# Designing a minibinder against a transcriptional regulator

The target, a transcriptional regulator (possibly one domain of it): MRPDTAVATTQEPRQNADNGFDTWRALQKATDKKRADILADIVGHPKGMPSVEELEYMNPPLSDDAIRRHLKTLEGVDVVREREFEPGERLRDYPYKFYELTETARDLFDRNGLFPEDAWRRQYRAVEKTARIREIEEMPRPET

The starting binder: VFFDLDDPDDRAARRALRRALVRRLKPIFRERALRYAKRNPGFNAEEHLAAIFAAMDAAEEDDQ

Every structure and every effect on binding described here was computed, not measured.

## 1. Leucine 5 to tyrosine

Binder Leu5 sat in a loop, without lasting contact with the target. The predicted effect of tyrosine on binding was an improvement. The binder shifted, and Tyr5 lay against target Pro13, Thr23 and Leu27 and hydrogen-bonded to Asn112, probably anchoring the loop with both ring and hydroxyl. This variant became the template, the best design so far and the basis for further mutations.

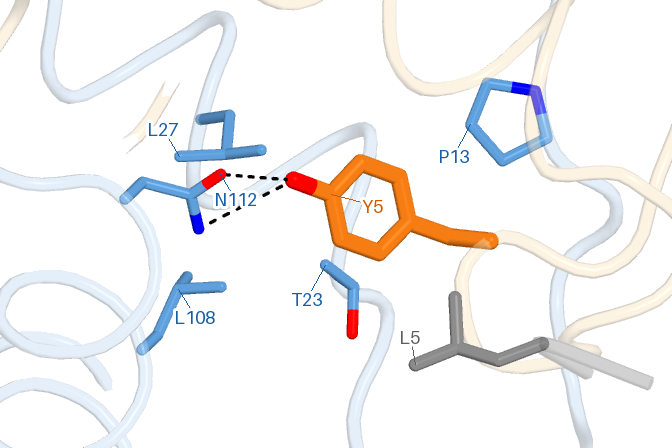
Leucine 5 (gray) to tyrosine (orange), with target Pro13, Thr23, Leu27 and Asn112 (blue). Throughout, dashed lines are the polar contacts of just the one model drawn; only those that persist from model to model count as bonds in the text.

## 2. Asparagine 40 to glutamine

Binder loop residue Asn40 touched target Val127 and hydrogen-bonded to the Glu128 backbone. With glutamine, the variant was predicted to outperform the template. Gln40 bonded to the backbone of target Gln123 and touched that residue, Ala126 and Val127, suggesting that the longer amide reached this helix end better. The mutation was kept.

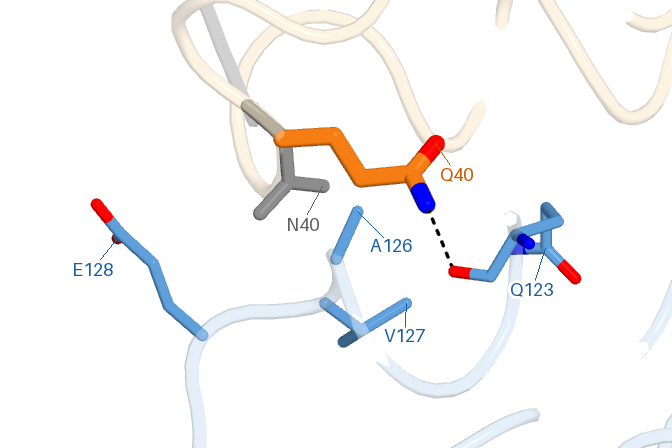
Asparagine 40 to glutamine, with target Gln123, Ala126, Val127 and Glu128.

## 3. Phenylalanine 29 to tyrosine, proline 41 to glycine

Phe29, in the binder's first helix, rested against target Ala36, Phe115 and Trp120; loop residue Pro41 touched target Glu128. The modelled outcome for binding was a large loss, and the template stood. Tyr29 kept target Trp120 and hydrogen-bonded to the Phe115 backbone, while Gly41 made no stable contact. Burying a hydroxyl or loosening the loop could each have been costly.

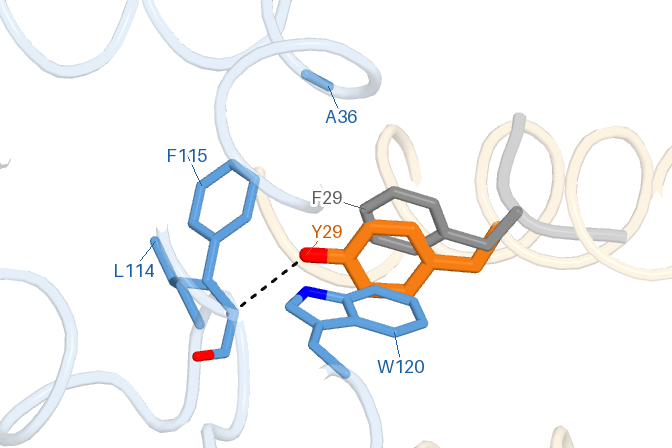
Phenylalanine 29 to tyrosine, with target Ala36, Phe115 and Trp120.

## 4. Phenylalanine 43 and histidine 48 to isoleucine

Binder loop residue Phe43 covered target Arg122, Gln123 and Ala126. His48, in the binder's second helix, touched target Ala119, Trp120 and Gln123 and hydrogen-bonded to the Ala119 backbone. The pair's predicted effect on binding was a reduction, so neither was kept. Ile43 retained only target Ala126, and Ile48 only Gln123. Branched side chains may have covered this helix less well than rings.

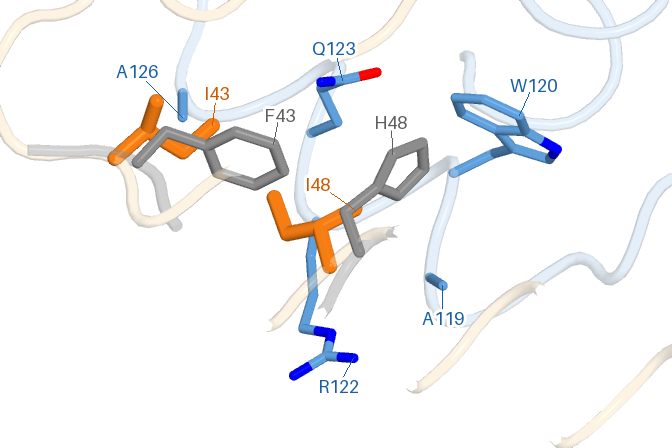
Phenylalanine 43 and histidine 48 to isoleucine, with target Ala119, Trp120, Gln123 and Ala126.

## 5. Arginine 32 to lysine

From the first helix, binder Arg32 formed salt bridges with target Asp37 and Asp41, touched Trp120, and hydrogen-bonded to Gln123 and the Asp37 backbone. The template was predicted to remain the better binder. Lys32 kept the bridge to target Asp41 and gained a bond to Asn59, but lost the Asp37 bridge and Gln123 bond. Arginine's broad guanidinium group probably spanned the acidic pair better.

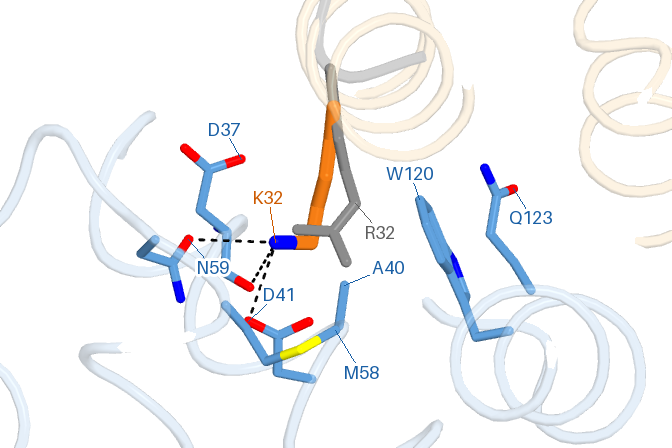
Arginine 32 to lysine, with target Asp37, Asp41, Asn59 and Gln123.

## 6. Aspartate 6 to phenylalanine, phenylalanine 43 to methionine

In the binder's loops, Asp6 formed a salt bridge with target Arg111, and Phe43 lay on target Arg122, Gln123 and Ala126. The computed outcome for binding was a loss, and both mutations were dropped. Met43 preserved the ring's partners, whereas Phe6 found none. The missing salt bridge was a plausible cause, though it was not tested alone.

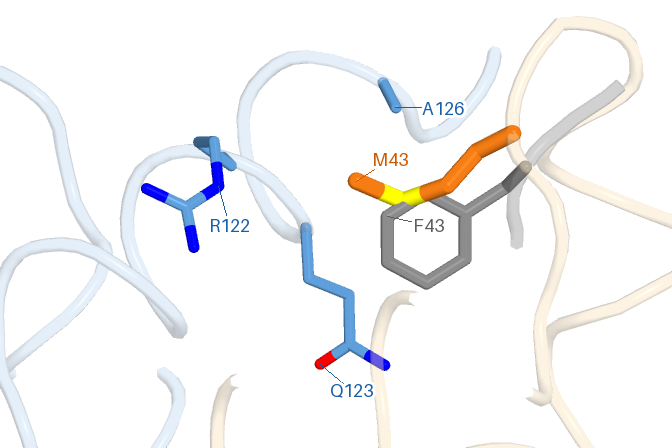
Phenylalanine 43 to methionine, with target Arg122, Gln123 and Ala126.

## 7. Arginine 39 to methionine

Binder Arg39, ending the first helix, hydrogen-bonded to the backbones of target Tyr57 and Met58, touched Pro60 and Val127, and made a main-chain bond with Glu128. Methionine's predicted effect on binding was a large reduction, leaving the template unchanged. Met39 held none of these contacts, presumably because its side chain could not donate hydrogen bonds to secure the helix end.

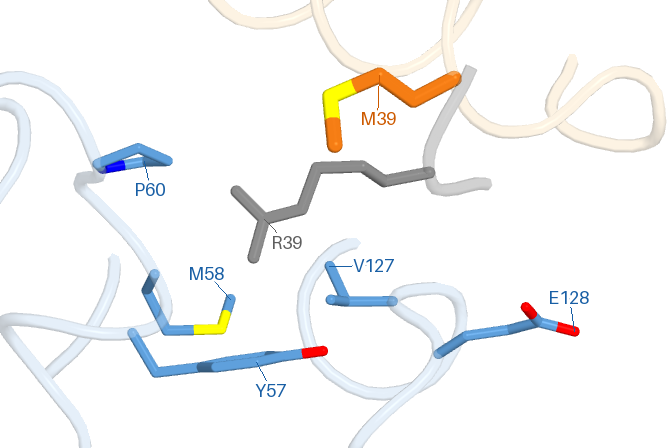
Arginine 39 to methionine, with target Tyr57, Met58, Pro60 and Glu128.

## 8. Arginine 18 to phenylalanine

Arg18, in the binder's first helix, hydrogen-bonded to target Asn112. Against the phenylalanine variant, the template was expected to bind better and was retained. Phe18 still touched target Asn112, but the bond disappeared and the binder moved. That amide seemed to prefer a polar partner.

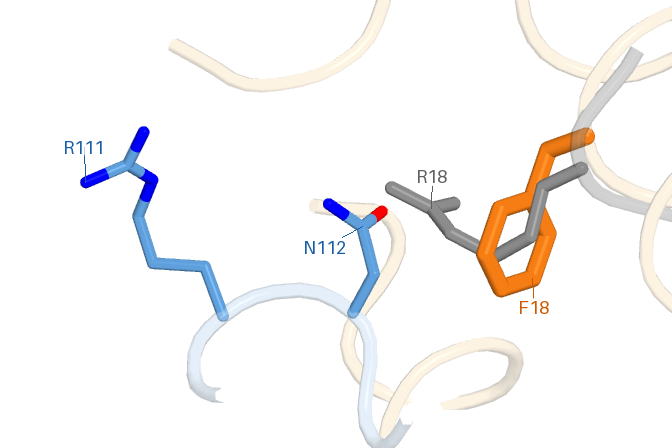
Arginine 18 to phenylalanine, with target Arg111 and Asn112.

## 9. Phenylalanine 43 to glutamine

Binder Phe43, lying across target Arg122, Gln123 and Ala126, was now mutated alone. The predicted outcome for target engagement was a loss, so phenylalanine stayed. The binder repositioned, and Gln43 reached only target Ala126. A polar amide was probably a poor substitute for a broad nonpolar surface.

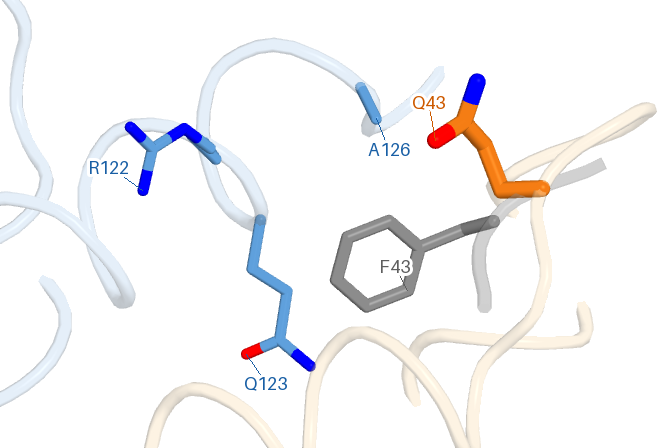
Phenylalanine 43 to glutamine, with target Arg122, Gln123 and Ala126.

## 10. Leucine 21 to glycine, arginine 39 to glutamate

In the binder's first helix, Leu21 met target Trp24, Leu27 and Thr31, while Arg39 held the target backbone at Tyr57, Met58 and Glu128. The computed effect on binding was a reduction, and neither mutation survived. In a shifted pose, Gly21 only grazed target Leu27, Thr31 and Leu114, and Glu39 had no lasting partner. Lost nonpolar bulk and an acid unsuited to backbone carbonyls may both have contributed.

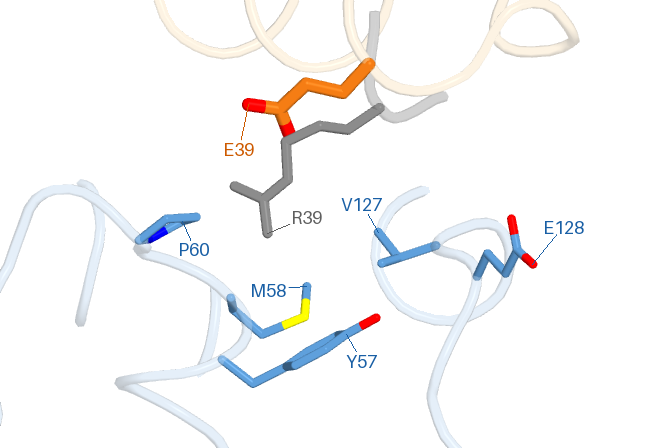
Arginine 39 to glutamate, with target Tyr57, Met58, Pro60 and Glu128.

## 11. Leucine 21 to valine, alanine 33 to methionine

Binder Leu21 touched target Trp24, Leu27 and Thr31; Ala33, along the same binder helix, had no regular partner. This variant was predicted to outperform the template and replaced it. Val21 met target Leu27, Thr31 and Leu114, and Met33 reached target Trp120 and Gln123. As the binder resettled, its Leu25 gained target Leu114 and Phe115, while its Tyr5 left target Thr23 and Leu27. Better nonpolar packing was the likely reason, but neither mutation could be credited alone.

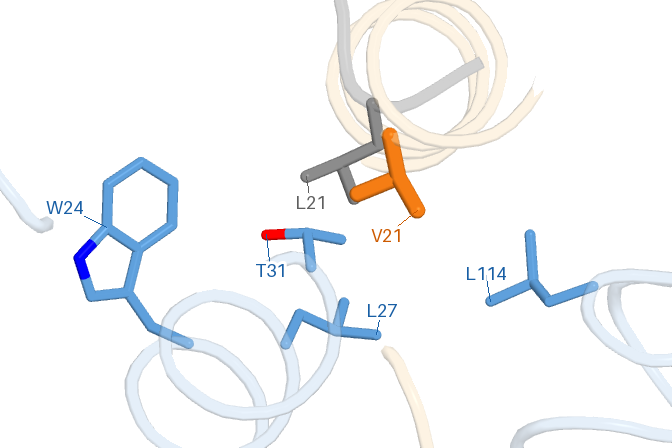
Leucine 21 to valine, with target Trp24, Leu27, Thr31 and Leu114.

## 12. Phenylalanine 2 to tyrosine

In the new template, binder loop residue Phe2 nestled against target Thr23, Leu27, Leu108 and Asn112. The predicted outcome for binding was essentially no change, and tyrosine was not adopted. Tyr2 lost its hold on the target, so the contacts did not explain the tie.

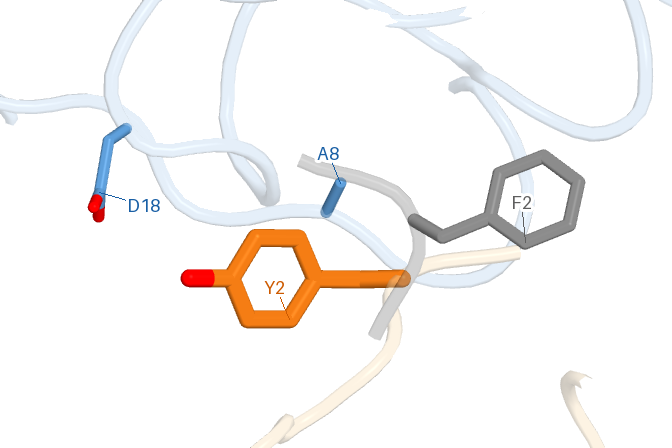
Phenylalanine 2 to tyrosine, with target Ala8 and Asp18.

## 13. Isoleucine 28 to phenylalanine

Ile28, in the binder's first helix, touched target Lys33 and Ala36. The modelled effect of phenylalanine on binding was roughly neutral, so the template stood. Phe28 lay against target Asp32 and Lys33, apparently trading one contact for a comparable one.

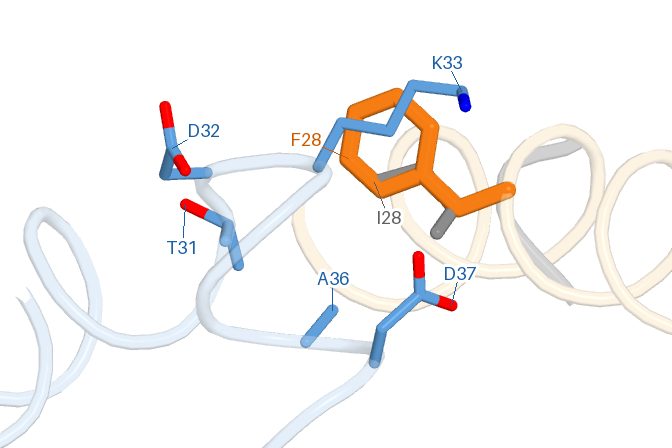
Isoleucine 28 to phenylalanine, with target Asp32, Lys33 and Ala36.

## 14. Phenylalanine 2 to tyrosine, phenylalanine 43 to methionine

Binder Phe2 contacted target Thr23, Leu27, Leu108 and Asn112, and binder Phe43 now met target Gln123 and Ala126. The variant was predicted to roughly match the template, which was retained. Tyr2 merely brushed target Asp18, while Met43 lay on target Ala126 and Val127. A long nonpolar side chain seemed an adequate replacement for the ring at 43 in this setting.

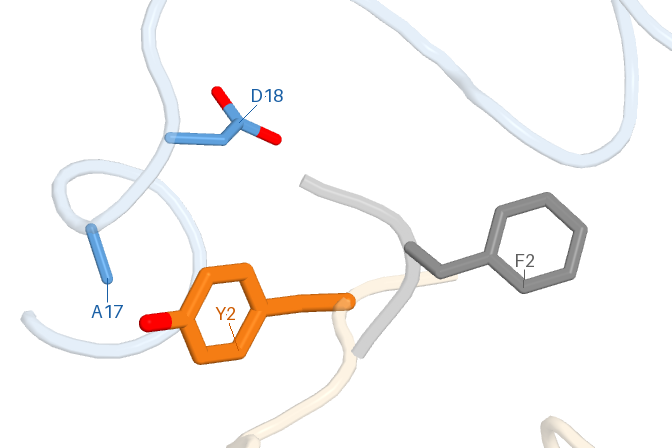
Phenylalanine 2 to tyrosine, with target Ala17 and Asp18.

## 15. Arginine 24 to lysine

Arg24, in the binder's first helix, leaned on target Thr31 and hydrogen-bonded to its side chain and backbone. The computed outcome for binding was little change, and arginine stayed. Lys24 touched target Thr31 without those bonds, suggesting that they added little.

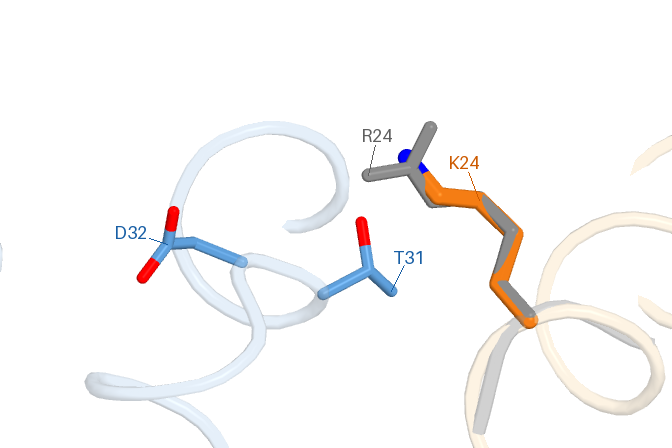
Arginine 24 to lysine, with target Thr31 and Asp32.

## 16. Arginine 24 to lysine, alanine 59 to valine

Binder Arg24 bonded to target Thr31, while Ala59, in the binder's second helix, skimmed target Asn112 and Gly113. The predicted effect on binding was about neutral, and neither mutation was kept. Lys24 again lost its hydrogen bonds, and Val59 sat more fully against target Asn112 and Gly113. Extra bulk at this fairly polar spot apparently offered little.

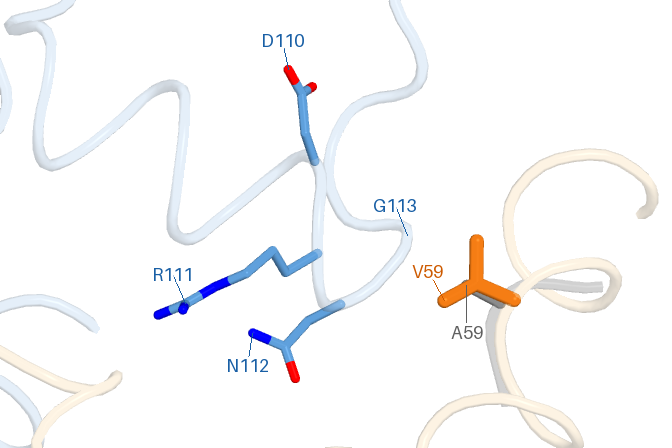
Alanine 59 to valine, with target Asn112 and Gly113.

## What the predictions favored

The best design was variant 11, predicted to bind far better than the start, with a confidently modelled interface. It carried leucine 5 to tyrosine, leucine 21 to valine, alanine 33 to methionine and asparagine 40 to glutamine.

Its sequence: VFFDYDDPDDRAARRALRRAVVRRLKPIFRERMLRYAKRQPGFNAEEHLAAIFAAMDAAEEDDQ

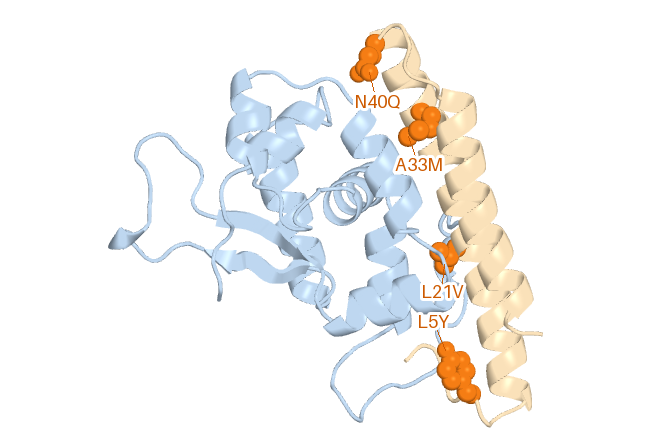
The final complex, with the target pale blue, the binder pale orange and mutated side chains as orange spheres.

The predictions favored a nonpolar face on the binder's first helix: Val21 and Leu25 against target Thr31 and Leu114, and Phe29 and Met33 around target Trp120. They also favored arginine at binder position 32 for target Asp37 and Asp41, at 39 for the target backbone near Tyr57, and at 18 for target Asn112.

Near target Ala126, the binder fared best with glutamine at 40 and a large nonpolar residue at 43. Binder Tyr5 helped when introduced, although it lay outside the final interface. Binder positions 2, 24, 28 and 59 tolerated the mutations tried without gain.

The predictions argued against replacing binder Arg18 or Arg39 with nonpolar residues, Arg32 with lysine, or Phe43 with glutamine. Tyrosine at 29, glycine at 21 or 41, glutamate at 39, isoleucine at 43 or 48 and phenylalanine at 6 also warranted caution, though each was tested only alongside another mutation.